User: The target is a bacterial polymerase beta nucleotidyltransferase domain-containing protein.

Target sequence: MTPQHYPEDQLKADILSIAKKHFDLLTTKIFIFGSRATDKGDDRSDIDLGIESNPPISLDSLQKFKEELDNLNTLYTIDVVNFNQVSSEFNKVASQKKIYLN

Starting antibody Fv, each chain numbered sequentially: VH: QVQLVQSGAEVKKPGASVKVSCKASGYTFTTHLMHWVRQAPGQRLEWMGDINPKDGDAGYNQKFKGRVTITRDTSASTAYMELSSLRSEDTAVYYCARKQQYALDSWGQGTLVTVSS VL: DIVMTQSPLSLPVTPGEPASISCRSRQSDGLVFKENRLAWYLQKPGQSPQLLIYKASKRASGVPDRFSGSGSGTDFTLKISRVEAEDVGVYYCFQLSRSPYTFGGGTKLEIK

The two are predicted to dock like this:
């Protein structure tokens, strides 16, 4: 795999900039999981973005965050998953490899 | 207006190669993945592979492993799909299609490749 | 590989009547199917496929509101509330969740 991509630092910065508008980043963790969190991913892969928060984030804030991300990057599709609401089976598989942005 | 314009129909003999082009306009070529899909007569659509046009990194359906090569020329806003060691079963219409985040939203007109002995 | 199964394979419909097409994803590997990567296409005779529905339920630009998509998990449905003559063609579901990306076998809608 020969990675050349939208720079990871810029992508992370753009995601965090949007997130600050909708969440308290002291209580909300944002991370990459799935294929891009492993050495097996590539720059063409979708970006699986996880959110964990205590207290839980509101549905309205999550929806607005997703909408703004849909305008951010046409090459990388960004999938947002609220980990406060996933099954224990999903969480077990997904939590093996997380790359935190904050 | 997004347009994907493909090269014309081709007739090939078994064992030959074919290279189909797909010229993009109406958007910035390097901002969307380009996919290739084929359809043999009377059969379902079949995904062949894709390319990141910014860096040229391509991925393939293993069914075509070793026979398909996907490339691009960013200065011409054009993607290419080359299929080698052609067989009669490769007779199909070949499509390019642009990925818009959640789906293939824009398709070329298709290129008929006929493989006959 | 994710296998997409459509039913019915052939769907004769009287004009003005509703139609419903089913799509199911199946996989053996335990990974989650990303339902927001489920799309529906219509291929009219002699034409390229055209996007009808993306994210399982969102209509593409210019698609009439008589088309609707629903479903979650692995089971998805495309509905046409009142079939018109221009709706004739083959309908495909498609998953862009995991490579190799795969289409359903198609449902041919015909006017009877």
């Amino acid at each position: 795999m020969t990675p050349q991509h939208y720079p990871e630092d810029q992508l992370k910065a753009d995601i965090l900039s949007i997130a600050k508008k909708h969440f308290d980043l002291l209580t909300t963790k944002i991370f990459i999981f799935g294929s891009r969190a492993t050495d097996k991913g590539d720059d063409r892969s979708d970006i699986d973005l996880g959110i964990e928060s205590n207290p839980p984030i509101s549905l309205d804030s999550l929806q607005k965050f997703k909408e703004e991300l849909d305008n951010l990057n046409t090459l990388y599709t960004i999938d947002v998953v609220n980990f406060n609401q996933v099954s224990s089976e999903f969480n077990k598989v997904a939590s093996q490899k997380k790359i935190y942005l904050n | 207006q997004v347009q994907l314009v493909q090269s014309g129909a081709e007739v090939k003999k078994p064992g030959a190669s074919v290279k189909v082009s797909c010229k993009a306009s109406g958007y910035t070529f390097t901002t969307h993945l380009m996919h290739w899909v084929r359809q043999a007569p009377g059969q379902r659509l079949e995904w062949m592979g894709d390319i990141n046009p910014k860096d040229g990194d391509a991925g393939y359906n293993q069914k075509f492993k070793g026979r398909v090569t996907i490339t691009r020329d960013t200065s011409a806003s054009t993607a290419y799909m080359e299929l080698s060691s052609l067989r009669s079963e490769d007779t199909a219409v070949y499509y390019c299609a642009r990925k818009q985040q959640y789906a293939l939203d824009s398709w070329g007109q298709g290129t008929l490749v006929t493989v006959s002995s | 590989d994710i296998v997409m199964t459509q039913s019915p394979l052939s769907l004769p419909v009287t004009p003005g009547e509703p139609a419903s097409i089913s799509c199911r994803s199946r996989q053996s590997d335990g990974l989650v199917f990303k339902e927001n990567r489920l799309a529906w296409y219509l291929q009219k005779p002699g034409q390229s496929p055209q996007l009808l529905i993306y994210k399982a339920s969102k209509r593409a630009s210019g698609v009439p509101d008589r088309f609707s998509g629903s479903g979650s998990g692995t089971d998805f449905t495309l509905k046409i509330s009142r079939v018109e003559a221009e709706d004739v063609g083959v309908y495909y579901c498609f998953q862009l969740s995991r490579s190799p990306y795969t289409f359903g076998g198609g449902t041919k809608l015909e006017i009877k």

Expert: All structures and binding effects here are inferred by computation, not measured.

User: Heavy-chain D57 forms a salt bridge with target R44, and light-chain R37 pairs with target D46 and D79. What does D57N/R37K do?

Expert: Computed binding goes down, so the starting design remains the parent. No reliable pose emerges, and either mutation could be disrupting charge pairing.

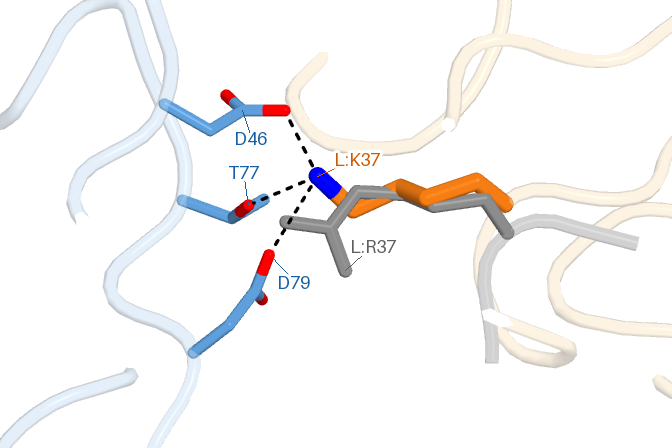
Light-chain R37K by target D46, T77 and D79, with the old side chain gray, the new orange and target residues blue. In every panel, a dashed line is a polar contact in that particular model; the discussion ignores those that don't recur across predictions.

User: What about heavy-chain L33Y with light-chain L31S? L33 rests against target R44 and L75; L31 has no lasting contact.

Expert: Predicted binding is greatly improved, and this mutant becomes the parent. Y33 touches the same residues, perhaps covering them better with its broad ring, while S31 stays unengaged.

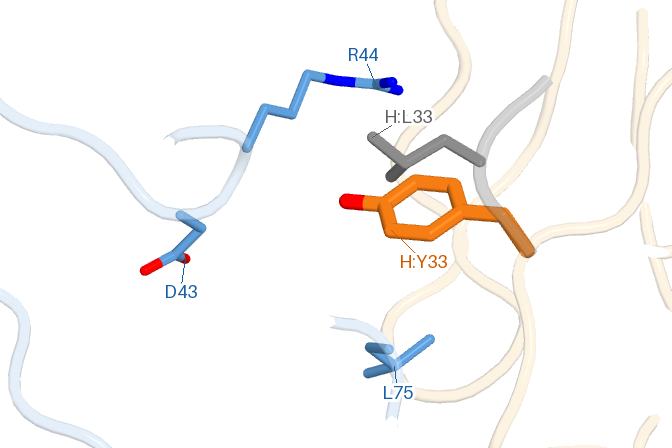
Heavy-chain L33Y beside target D43, R44 and L75.

User: Light-chain K55 lies against target D70 in a salt bridge. How does K55I fare?

Expert: Computed binding drops sharply. The pose is uncertain, but isoleucine cannot pair with a carboxylate, which probably explains the loss.

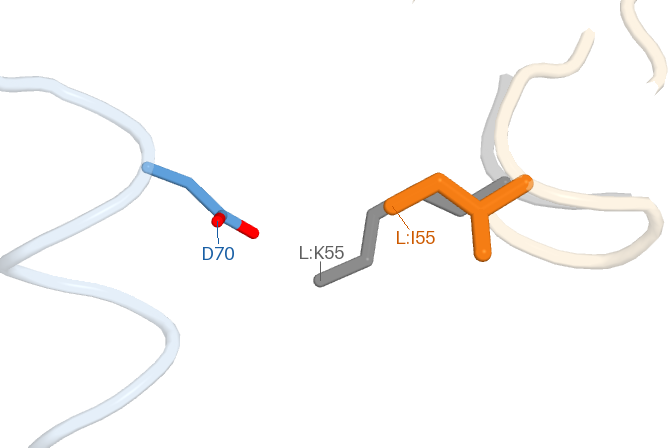
Light-chain K55I overlaid on the parent's pose, with target D70.

User: And heavy-chain Y102R? The tyrosine touches target D70 and T77 and hydrogen-bonds to D79 and the I78 backbone.

Expert: This is expected to be a much weaker binder, with no dependable pose. Despite the nearby acids, the site seems to prefer a ring to a flexible cation.

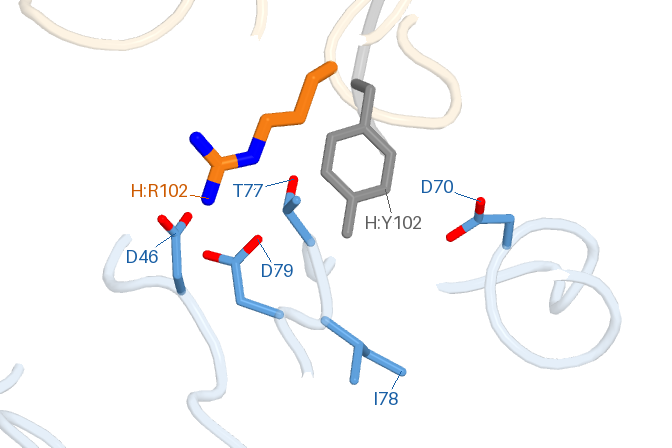
Heavy-chain Y102R overlaid on the parent's pose, with target D70, T77 and D79.

User: What if heavy-chain Y33, on target R44 and L75, reverts through Y33L?

Expert: Predicted binding is greatly reduced. Leucine touches target L75 and Y76 but no longer R44. Because light-chain S31 remains, this points to tyrosine as the source of the earlier gain.

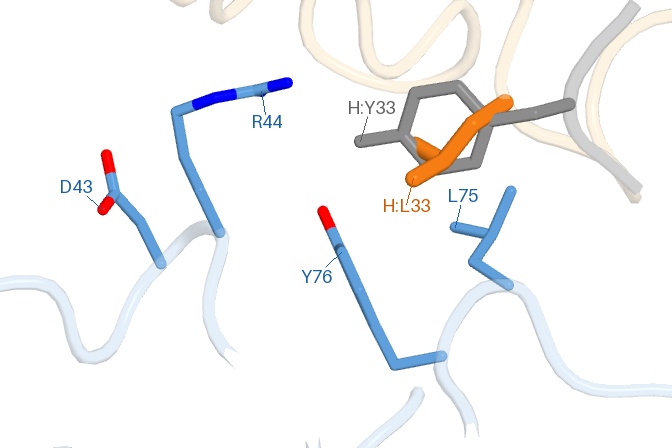
Heavy-chain Y33L near target R44, L75 and Y76.

User: Heavy-chain A103 makes no consistent contact. What happens with A103R?

Expert: Computed binding goes up, giving a new parent. Arginine hydrogen-bonds to target N71 and the D70 backbone, apparently reaching a helix that alanine cannot. Light-chain K58 also gains a salt bridge to target E67.

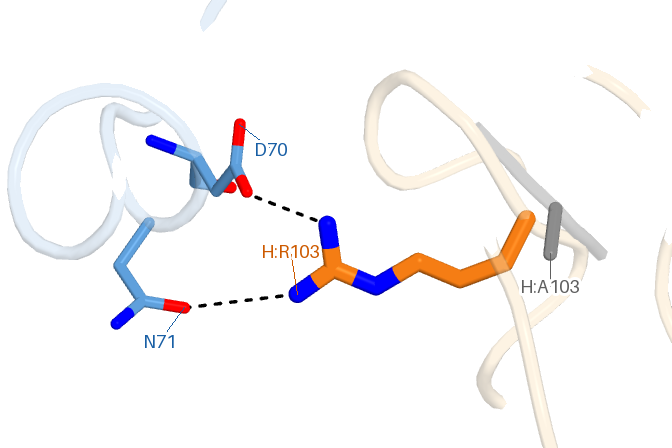
Heavy-chain A103R with target D70 and N71.

User: Heavy-chain D57 holds target R44 by a salt bridge and a backbone hydrogen bond. What about D57W?

Expert: Predicted binding is reduced. The backbone bond survives, so the missing charge pair is the likely cost.

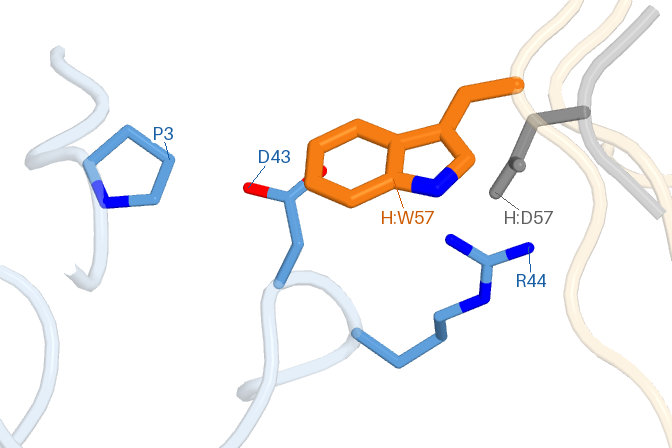
Heavy-chain D57W near target P3, D43 and R44.

User: Suppose heavy-chain Y33F/N52M joins light-chain R37S? Y33 touches target R44 and L75, N52 touches L75, and R37 pairs with D46.

Expert: Computed binding falls steeply. F33 keeps both partners and M52 adds target H5, but S37 loses the salt bridge. That loss is a plausible cause, though no mutation is isolated.

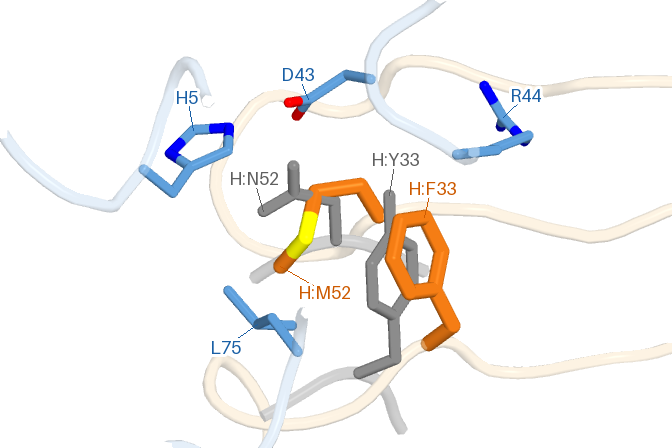
Heavy-chain Y33F/N52M with target H5, R44 and L75.

User: Heavy-chain T31 touches target N73 and bonds backbone to backbone with L75. What does T31N do?

Expert: Predicted binding is essentially unchanged, and the parent stays. The N73 contact goes, but the backbone bond, which needs no particular side chain, persists.

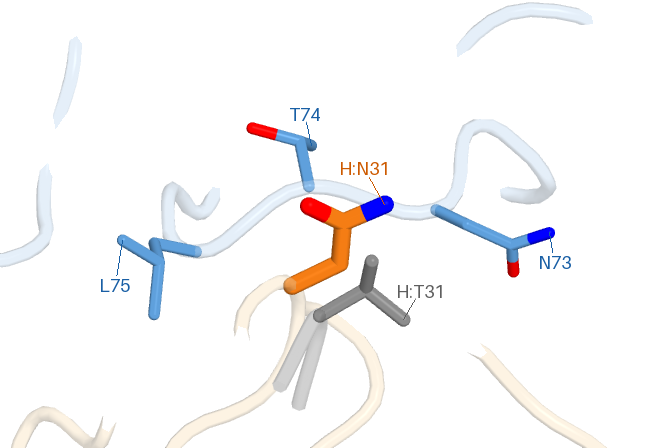
Heavy-chain T31N beside target N73, T74 and L75.

User: How about heavy-chain D57Y/R103D with light-chain N36K? D57 pairs with target R44, R103 bonds to D70 and N71, and N36 to D79.

Expert: A much weaker binder is expected. Y57 meets target R44 without a salt bridge, D103 disengages, and K36 only grazes D79. New hydrogen bonds to target D43 apparently cannot offset these combined losses.

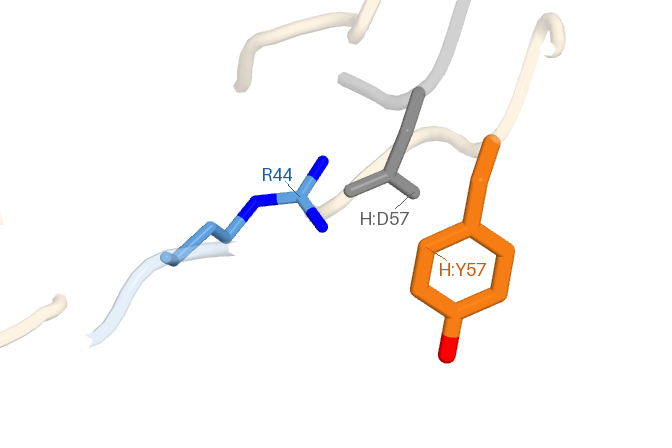
Heavy-chain D57Y with target R44.

User: Heavy-chain T30 just brushes target L75. And T30Q?

Expert: Computed binding holds about level, so the parent stays. Glutamine is just as peripheral, which probably explains why.

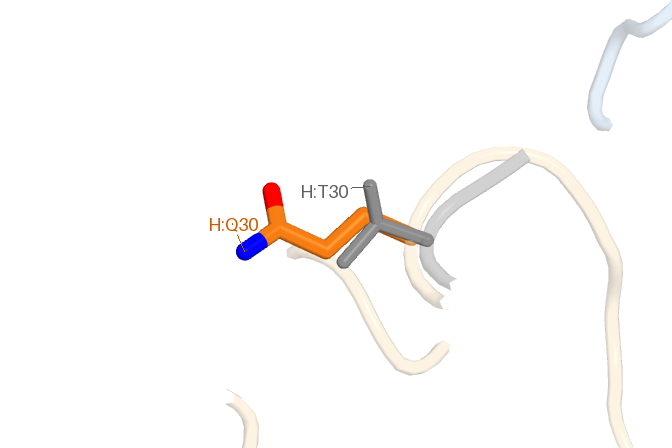
Heavy-chain T30Q, with no target residue near enough to draw.

User: What of heavy-chain Q101K with light-chain K55H? Q101 hydrogen-bonds to the target backbone at L69, D70, L72 and I78, while K55 pairs with D70.

Expert: Predicted binding is greatly reduced, and no trustworthy pose results. Lysine cannot both donate and accept hydrogen bonds as glutamine does, and histidine is mostly neutral, so either could contribute.

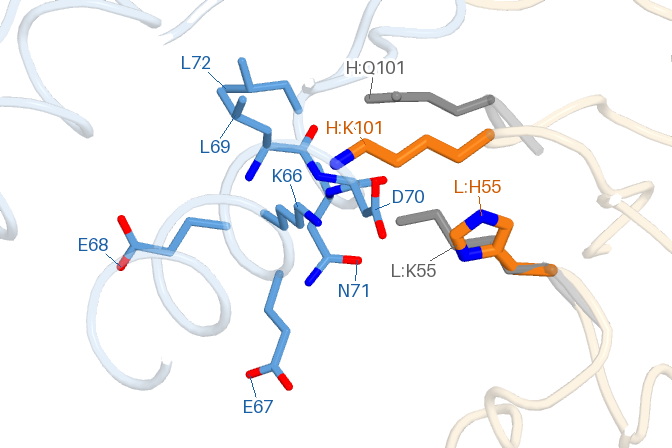
Heavy-chain Q101K and light-chain K55H overlaid on the parent's pose, with target L69, D70 and L72.

User: Heavy-chain D50 pairs with target R44, and heavy-chain Y102 touches target D70 and T77 while bonding to the I78 backbone. What follows from D50S/Y102F?

Expert: There is little change in computed binding, and the parent stays. That salt bridge and hydrogen bond vanish while the ring keeps its contacts, suggesting both bonds are dispensable here.

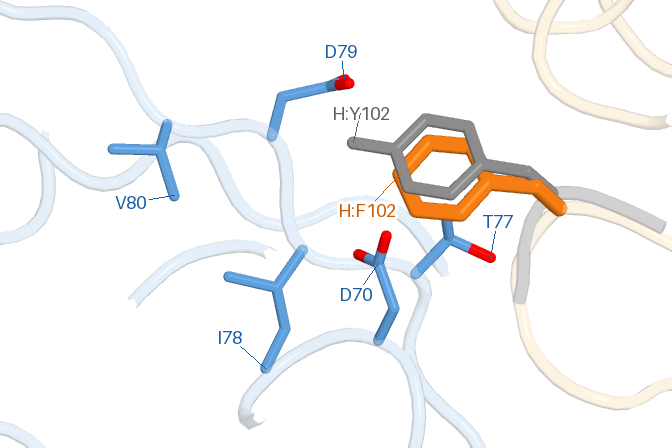
Heavy-chain Y102F near target D70, T77 and I78.

User: And heavy-chain T31E/K54Y/Y102F? K54 pairs with target E8 and touches L75; T31 and Y102 sit as before.

Expert: This is expected to be a stronger binder and becomes the parent. E31 keeps threonine's contacts, F102 keeps the ring's, and Y54 trades its partners for target H5. Aromatic contact with that histidine may help, but the credit cannot be separated.

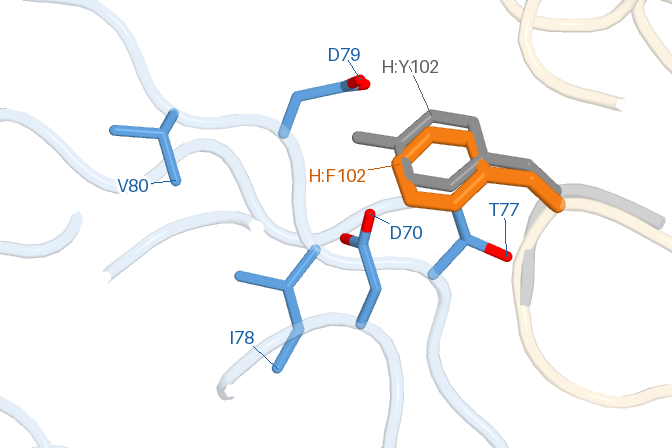
Heavy-chain Y102F beside target D70, T77 and I78.

User: Light-chain A56 and S97 lack persistent target contacts. What does A56G/S97L do?

Expert: Predicted binding is about the same, and neither mutation is kept. Both positions remain unengaged, though elsewhere light-chain K34 gains a salt bridge to target D79 and heavy-chain Q101 loses its bond to the target's D70 backbone.

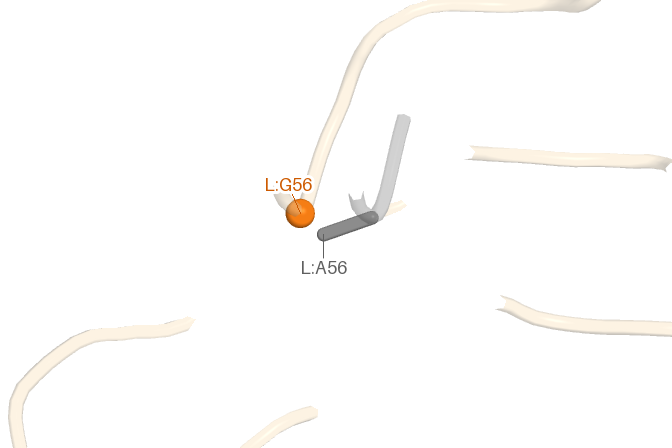
Light-chain A56G, with no target residue within drawing distance.

User: And light-chain A56G alone, at that noncontacting position?

Expert: Computed binding again hardly moves, so the parent stays. Glycine also has no regular partner, suggesting the methyl group matters little.

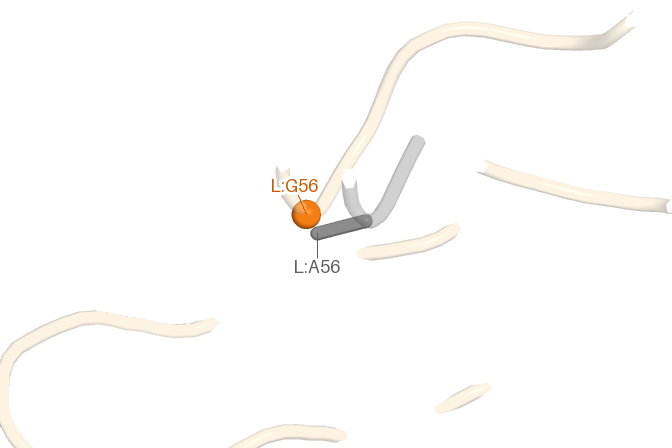
Light-chain A56G, with no target residue close enough to show.

User: What about heavy-chain D57E/R103L? D57 still pairs with target R44, and R103 bonds to D70 and N71.

Expert: Computed binding goes far down, leaving no reliable pose. Leucine cannot make arginine's hydrogen bonds, and the longer glutamate may fit poorly despite its charge; either could be responsible.

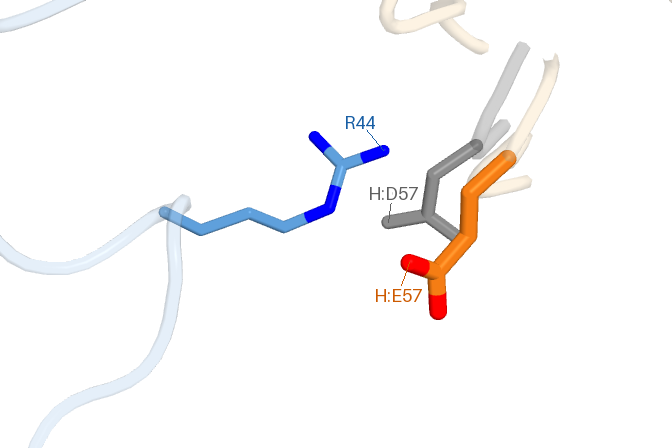
Heavy-chain D57E overlaid on the parent's pose, with target R44.

User: Which design is best overall?

Expert: The one carrying heavy-chain T31E/L33Y/K54Y/Y102F/A103R and light-chain L31S. Its predicted binding is greatly improved over the start, and its interface is confidently modelled.

Final sequence: VH: QVQLVQSGAEVKKPGASVKVSCKASGYTFTEHYMHWVRQAPGQRLEWMGDINPYDGDAGYNQKFKGRVTITRDTSASTAYMELSSLRSEDTAVYYCARKQQFRLDSWGQGTLVTVSS VL: DIVMTQSPLSLPVTPGEPASISCRSRQSDGSVFKENRLAWYLQKPGQSPQLLIYKASKRASGVPDRFSGSGSGTDFTLKISRVEAEDVGVYYCFQLSRSPYTFGGGTKLEIK

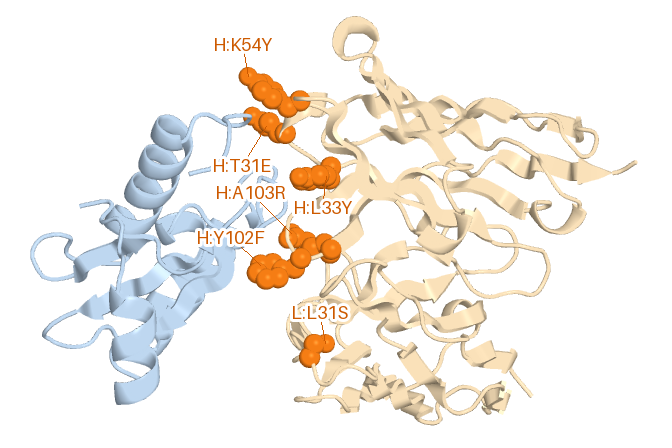
The final complex, target pale blue and binder pale orange, with side chains that differ from the start as orange spheres.

User: What does this target want from a binder?

Expert: The predictions favor aromatic rings at heavy-chain 33, against target R44 and L75, and at heavy-chain 102, against target D70 and T77, where the hydroxyl seems optional. They also favor heavy-chain D57 opposite target R44, light-chain K55 opposite target D70, and heavy-chain R103 reaching target D70 and N71.

Support is less direct, coming from combined mutations, for heavy-chain Q101 bonding to the target backbone, heavy-chain Y54 against target H5, and light-chain N36 and R37 at the target's acidic D46 and D79 patch.

The predictions discourage removing the charge at heavy-chain 57 or light-chain 55, returning heavy-chain 33 to leucine, or swapping the ring at heavy-chain 102 for arginine merely because acids lie nearby.